# Reviewing a nanobody against the glutathione transferase FosA

The starting design was a 121-residue nanobody that lay against FosA from Chlorobiaceae mainly through CDR3, with support from CDR1, CDR2 and the framework. All structures and binding outcomes here were predicted computationally, and none was measured in an experiment.

Target sequence: MRRPKLTGINQITLRVNDMRVAEEFYVELLGFHVDRRAGANIVYLRINSDLLVLVKAETPGMAESRDIRVDHFGFRLSTDVEVDDAAAFLEDQGVHMVTRPANRREGRAFFVMDPDGNLVEFYSMKSRGSEAPQEIDTTSAARQAAEVRKSLSSESEQPKPRRSRK

Starting nanobody: QVQLVETGGGSVQAGDSLTLSCAASERISDFNWMGWYRQVPGKEREPVAALNVDDDDTNYADSVEGRFTISRDNAKNTMYLRMSSLKPEDTAVYYCAAIVRIGRYNFRKYWGQGTQVTVSS

Co-folded model of the target and the binder:
């Protein structure tokens, strides 16, 4: 037997609470193309060979469960400038900005929440061979995502007092 | 800000009925979804029943279908969970929840404080 000859990760399927709102976000705002529909409850979206499938949830949910095993997913942009432009555009359109663009070891990125509470990353990648730690302020993509996830958990709890005289 | 307050929990015997209430601080006719969840210590919250505010479509967990009924009264700004034929396995903290649109692409989930239901055999 041989291992599978995988060619990439080309699909994710999201359960969405409101199909119309999800389409406004992913099609109208982000520019995914509608590939096809299967009734009122399934929409197949595409960018190039990548599929994003929306399935209407039978019960309402938000992607904030402690038992989530998918931390986030991301959409890649060609350049750091495009990352900055996307962040400005999404903020202007009223998207829930979790972070604004910041540099990291692998490139430049920011995070938002989609309408269903999924953490979504927008990022660019440095050229191959240019990925090297240079300064203490340059963090890895994995560490950046962990800090973002930690900050979201703190927003749902009362802040702990720091060591202050307050 | 949306506040949800559960009442009606308590201790009952297997086979009994109990009705939970969830009073909301905002008009529930303006919500998108409302529902009930329950949690047994050491486990995740699990959905029990949900109601789509737009069309009143309902959905139930397999373990409670036929025994539990979710409903609402817009005039009283209250959602209900009528639980009949209760079993010891229904013992849990029950939470009401709502999903409310707060912006074009921004939704927020609100939780009540929870109410204990205990079913003795």
């Amino acid at each position: 037997m041989r291992r599978p000859k995988l060619t990439g990760i080309n699909q994710i399927t999201l359960r969405v609470n409101d199909m119309r709102v999800a389409e406004e976000f992913y099609v109208e705002l982000l520019g995914f193309h509608v590939d096809r529909r299967a009734g009122a409850n399934i929409v197949y979206l595409r960018i190039n060979s990548d599929l994003l499938v929306l399935v209407k949830a039978e019960t309402p949910g938000m992607a904030e469960s402690r038992d989530i095993r998918v931390d986030h997913f991301g959409f890649r942009l060609s350049t750091d400038v495009e990352v900055d432009d996307a962040a400005a555009f999404l903020e202007d359109q009223g998207v829930h900005m979790v972070t604004r663009p910041a540099n990291r070891r692998e490139g430049r990125a920011f995070f938002v929440m989609d309408p269903d509470g999924n953490l979504v990353e927008f990022y660019s990648m440095k050229s191959r061979g240019s990925e090297a730690p240079q300064e203490i302020d340059t963090t890895s993509a994995a560490r950046q995502a962990a800090e973002v996830r930690k900050s979201l958990s703190s927003e749902s709890e009362q802040p702990k007092p720091r060591r202050s005289r307050k | 800000q949306v506040q949800l307050v559960e009442t009606g929990g308590g201790s009952v015997q297997a086979g009994d009925s109990l009705t939970l209430s969830c009073a909301a601080s905002e008009r529930i006719s303006d919500f998108n979804w409302m529902g009930w969840y329950r949690q047994v210590p050491g486990k995740e919250r699990e959905p029990v029943a949900a109601l789509n505010v737009d069309d009143d479509d309902t959905n139930y967990a397999d373990s409670v279908e036929g025994r539990f009924t979710i409903s609402r009264d817009n005039a009283k700004n209250t959602m209900y969970l009528r639980m009949s034929s209760l079993k010891p396995e229904d013992t849990a903290v029950y939470y009401c929840a709502a999903i409310v649109r707060i912006g074009r692409y921004n939704f927020r989930k609100y939780w009540g404080q929870g109410t204990q239901v205990t079913v003795s055999s």

Numbering runs sequentially along each chain, without an antibody scheme. In CDR3, Y105 rested against target E24, F25, L29 and V95, while F107 covered target V21 and P115, and R101 formed a salt bridge with target E24. A second patch centred on target P60 and M62, met by the nanobody's W33, Y37, A50, I99 and K109. Every change below is to the nanobody.

## 1. R104S, Y105F, F107N

The first design altered R104, which only grazed target V21, E24 and Q93, and the aromatics Y105 and F107, which covered the target's hydrophobic patch around F25 and P115. Predicted affinity fell sharply, and no reliable pose emerged. Replacing the F107 ring with a small polar amide plausibly cost nonpolar contact, though the three changes cannot be separated.

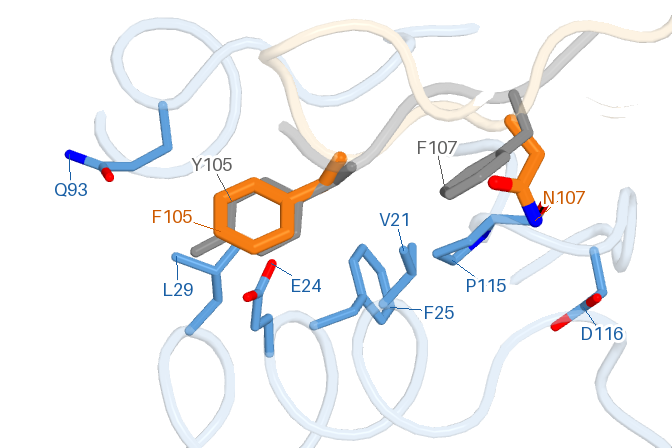
Y105F and F107N near target V21, F25, L29 and P115, with old side chains in gray, new ones in orange and target residues in blue. In every panel, a dashed line is a polar contact in that particular model; the text goes by what most predictions agree on, which may be fewer bonds.

## 2. N52I, Y105F, K109V

In the starting design, N52 brushed target K56, Y105 lay against target E24, F25, L29 and V95, and K109 touched target M62. These changes were expected to enhance affinity, and the design became the current lead.

F105 kept the tyrosine's contacts and added target P115, while I52 and V109 retained their predecessors' partners. The unchanged R104 gained a salt bridge to target E24 and hydrogen bonds to the side chain and backbone of target Q93. Nanobody E44 also lost its close approach to the like-charged target D67. Removing the hydroxyl may have let the ring settle better into nonpolar surroundings, but no single change can be credited.

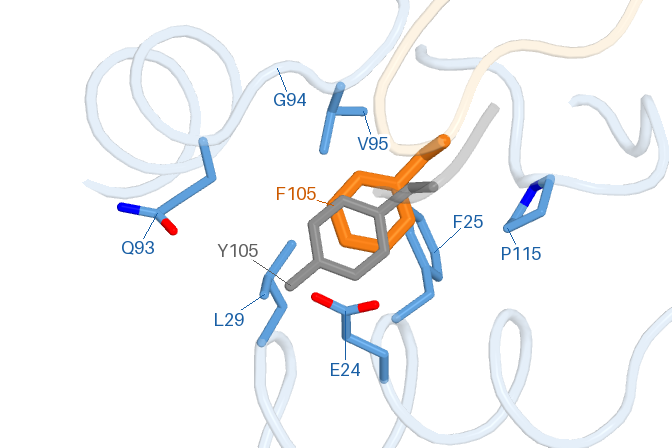
Y105F among target E24, F25, L29, V95 and P115.

## 3. I52V, R104L, V109L

In the current lead, I52 grazed target K56, R104 bonded to target E24 and Q93, and V109 touched target M62. The result was a large drop in predicted affinity, with no dependable pose. Leucine's side chain can form neither a salt bridge nor hydrogen bonds, making R104L the likeliest cause.

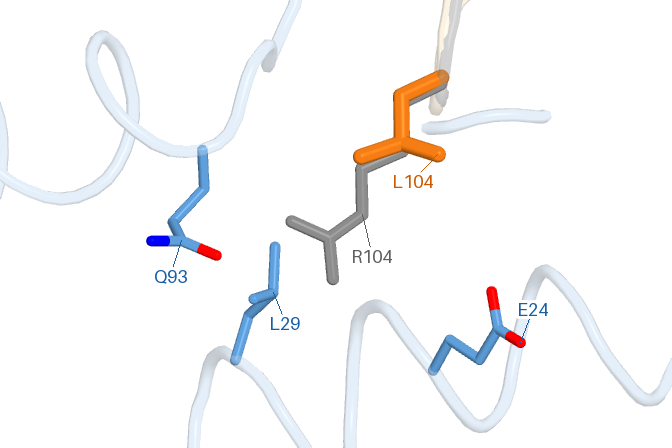
R104L beside target E24, L29 and Q93.

## 4. W33M, F105I, Y110K

W33 had contacted target N17, T59 and P60, F105 had occupied the hydrophobic patch, and Y110 had no consistent partner. Predicted affinity fell steeply, and the nanobody could not be placed with confidence. Isoleucine is hydrophobic, but its branched shape may substitute poorly for a flat ring. The other changes could also have contributed.

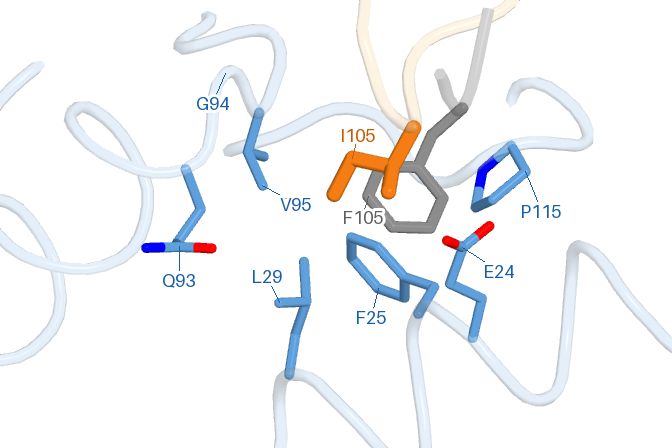
F105I with target F25, L29, V95 and P115.

## 5. F105A, R108I

This design changed F105, which touched target E24, F25, L29, V95 and P115, and R108, which made no lasting contact. It was expected to reduce affinity greatly and gave no trustworthy pose. Since R108 had no contact to lose, the probable cause was that alanine's methyl group left the patch uncovered.

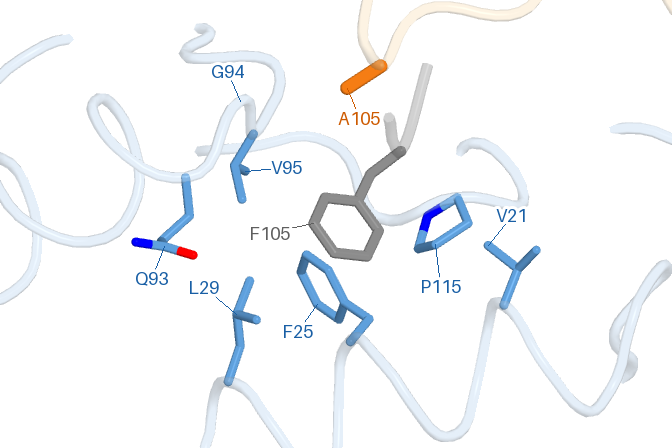
F105A, laid onto the current lead's pose, near target F25, L29, V95 and P115.

## 6. A50L, F105R, R108E

A50 sat against target T59 and P60, F105 lay in the patch around target F25, and R108 had no steady partner. Predicted affinity dropped far below the current lead's, leaving the pose uncertain. Burying arginine's charge among nonpolar residues would probably be costly, and the larger L50 may have crowded target P60.

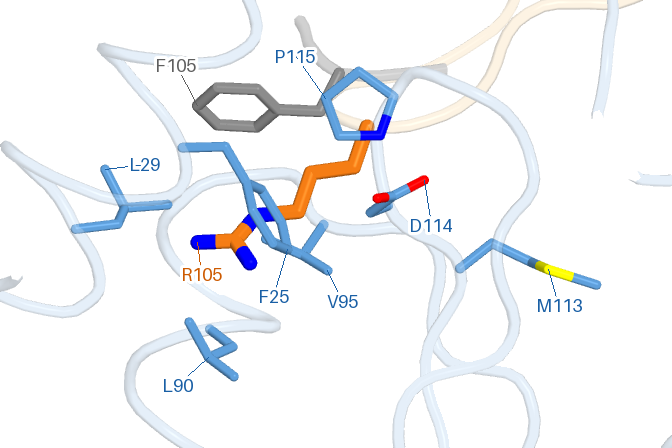
F105R, superposed on the current lead's pose, with target F25, L29, L90, V95 and M113.

## 7. R101Y, R108H, V109T

In the current lead, R101 only skimmed target V21 and E24, R108 was unengaged, and V109 touched target M62. A large fall in predicted affinity followed.

The pose shifted, and Y101 met target D18, V21 and P115. H108 hydrogen-bonded to the backbone of target S151, L152 and S154, and T109 paired backbone to backbone with the latter two. However, R104 lost its bond to the backbone of target Q93, and F107 left target V21. The new contacts apparently could not compensate for disturbing this core.

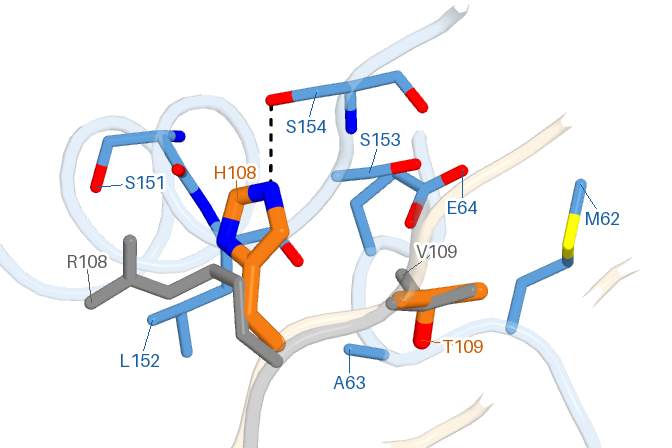
R108H and V109T alongside target M62 and S151 to S154.

## 8. W33T, F105Q, V109Q

The replaced residues spanned both patches: W33 on target N17, T59 and P60, V109 on target M62, and F105 around target F25. The combination was expected to reduce affinity severely, and no reliable pose was found. Polar side chains here would likely shed water without finding compensating partners, especially at position 105.

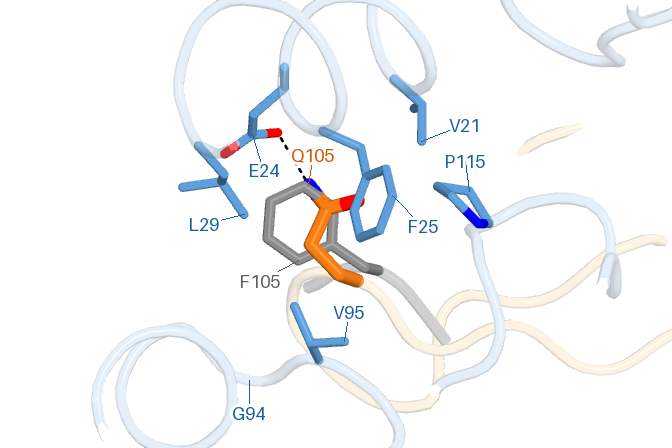
F105Q amid target V21, F25, L29, V95 and P115.

## 9. I99L, R101D, Y110F

I99 lay against target P60, G61 and M62, R101 lightly touched target V21 and E24, and Y110 had no regular contact. Predicted affinity fell heavily, with no settled pose. The aspartate introduced at 101 may have been repelled by target E24, although the two conservative changes were not tested separately.

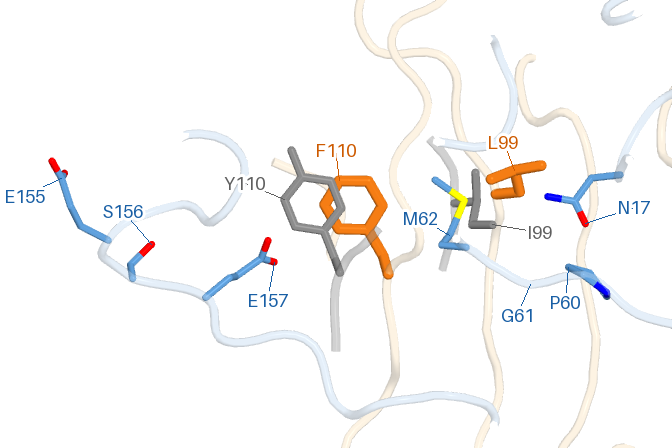
I99L and Y110F with target P60 to M62 and E155 to E157.

## 10. I52F, R104H

I52 made marginal contact with target K56, whereas R104 bridged target E24 and Q93. This pair lowered predicted affinity by a wide margin and left the placement unresolved. Histidine, shorter and mostly neutral, probably could not reproduce arginine's bonds. Extra bulk at 52 may have added to the loss.

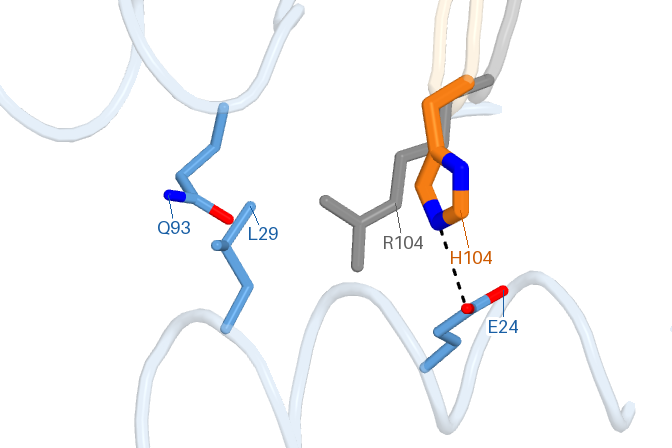
R104H next to target E24, L29 and Q93.

## 11. N106F, R108K, V109L

N106 touched target H96, V109 touched target M62, and R108 lacked a stable partner. Predicted affinity was essentially unchanged, so the current lead stayed. F106 and L109 kept the same partners, and K108 remained free, suggesting that these positions tolerate different side chains.

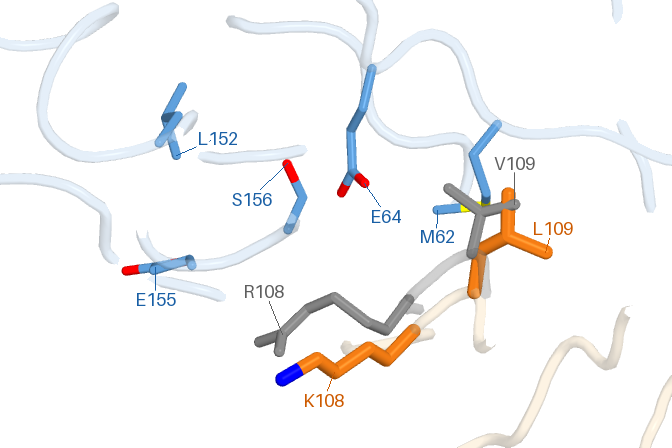
V109L and R108K near target M62, E64 and L152.

## 12. N32H, W33I, N106T

N32 had no consistent contact, W33 covered target N17, T59 and P60, and N106 met target H96. Predicted affinity rose, and all three changes were carried into the current lead.

The pose shifted. H32 rested against target D18 and hydrogen-bonded to it, I33 kept target P60, and T106 kept target H96. Nanobody D57 gained a salt bridge with target K56 and Y37 reached target M62, although nanobody D62 approached the like-charged target E58. A50 lost target T59, and I99 lost target P60. A smaller residue at 33 may have allowed the repositioning that brought the new polar pairs together, but its effect was not isolated.

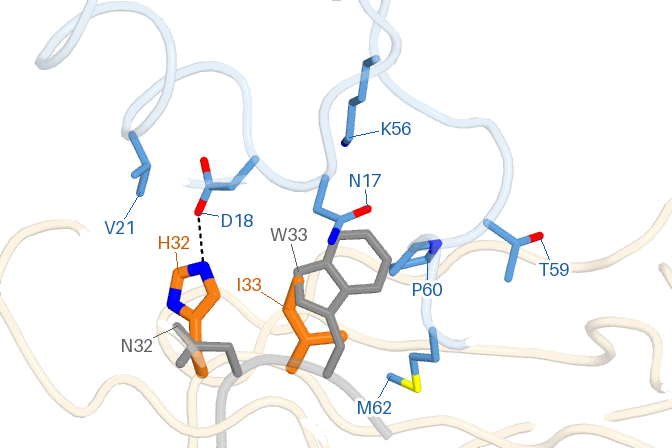
W33I and N32H with target N17, D18, T59 and P60.

## 13. M34I, I99E, R108K

In the current lead, M34 had no steady target contact, I99 touched target M62, and R108 now formed a salt bridge with target E157. Affinity was expected to stay about level, and the changes were not kept.

I34 remained unengaged, E99 only brushed target N17 and M62, and K108 lay against target L152. New contacts from I52, Y110 and W111, to target D18, S154 and S153 respectively, may have offset the losses.

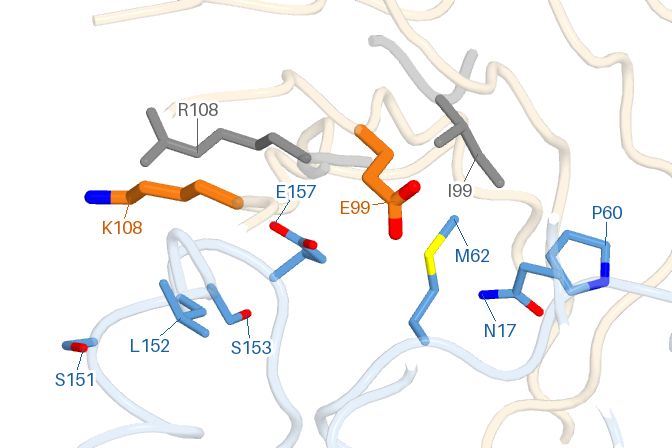
R108K and I99E near target N17, M62, L152 and E157.

## 14. I99R, R108K, V109L

I99 and V109 both touched target M62, while R108 paired with target E157. There was little movement in predicted affinity, and the current lead stood.

R99 kept target M62 and hydrogen-bonded to the backbone of target P115. K108 contacted target L152 and retained the salt bridge. L109 touched target M62 and A63 and made backbone bonds to target L152 and S154. Around target P60, however, I33 and Y37 lost contacts as P47 and N59 gained them, so the exchanges may have cancelled out.

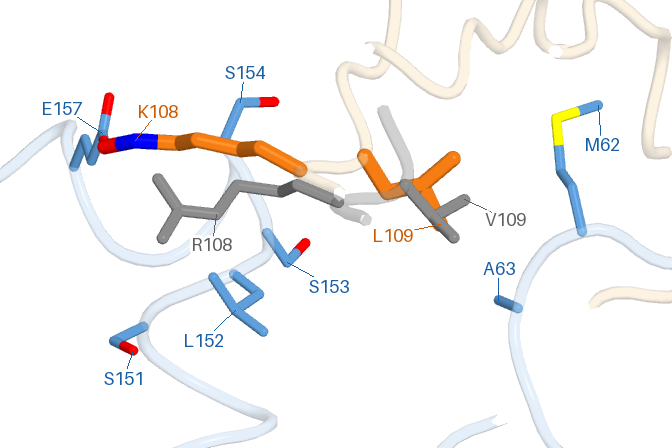
V109L and R108K beside target M62, A63, L152, S154 and E157.

## 15. A97S, R108K

A97 scarcely reached target M62, and R108 held its salt bridge with target E157. Together the changes were expected to enhance affinity, making this design the current lead.

S97 had no lasting target contact, and K108 traded the salt bridge for contact with target L152. Nanobody R45 gained a salt bridge with target E64, while A50 met target T59 and I52 met target P60. Y37 lost its bond to target P60 and its packing against target M62, and D54 lost a salt bridge to target R20. These mixed contacts do not clearly explain the gain. R108K had appeared in three neutral designs, so A97S or the combination may have mattered.

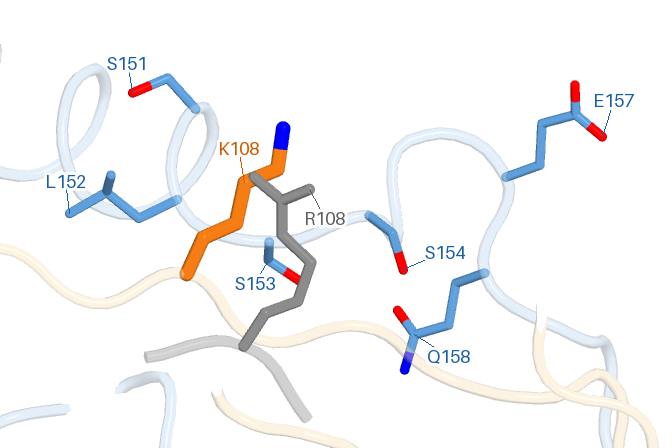
R108K among target S151 to S154, E157 and Q158.

## The resulting nanobody

Design 15 was the best overall, with a confidently modelled interface and predicted affinity far above the start. It carried N32H, W33I, N52I, A97S, Y105F, N106T, R108K and K109V.

Final sequence: QVQLVETGGGSVQAGDSLTLSCAASERISDFHIMGWYRQVPGKEREPVAALIVDDDDTNYADSVEGRFTISRDNAKNTMYLRMSSLKPEDTAVYYCSAIVRIGRFTFKVYWGQGTQVTVSS

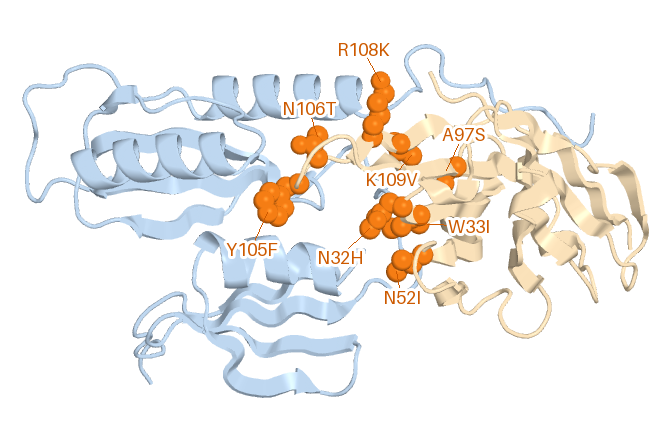
The final complex, with FosA in pale blue, the nanobody in pale orange and side chains that differ from the start as orange spheres.

## What this target wants from a binder

The predictions favor an aromatic core in CDR3, with F105 against target F25, L29, V95 and P115, and F107 over target V21 and P115. Beside it they favor arginines at 101 and 104, both paired with target E24, with R104 also bonding to target Q93. Every design that removed one of these rings or arginines lost much predicted affinity, though always alongside other changes. Small, aliphatic, polar or charged residues at 105 are therefore best avoided, as are peripheral gains that displace the core.

Around that core, the best model placed H32 at target D18, D57 at target K56, R45 at target E64 and E155, and the nonpolar I33, A50 and I52 around target P60. Position 109 suited valine or leucine against target M62, with its backbone able to pair with target L152 and S154. Positions 99 and 106 accepted varied chemistry, and 108 took either arginine or lysine, so these appear to offer the most room for further change.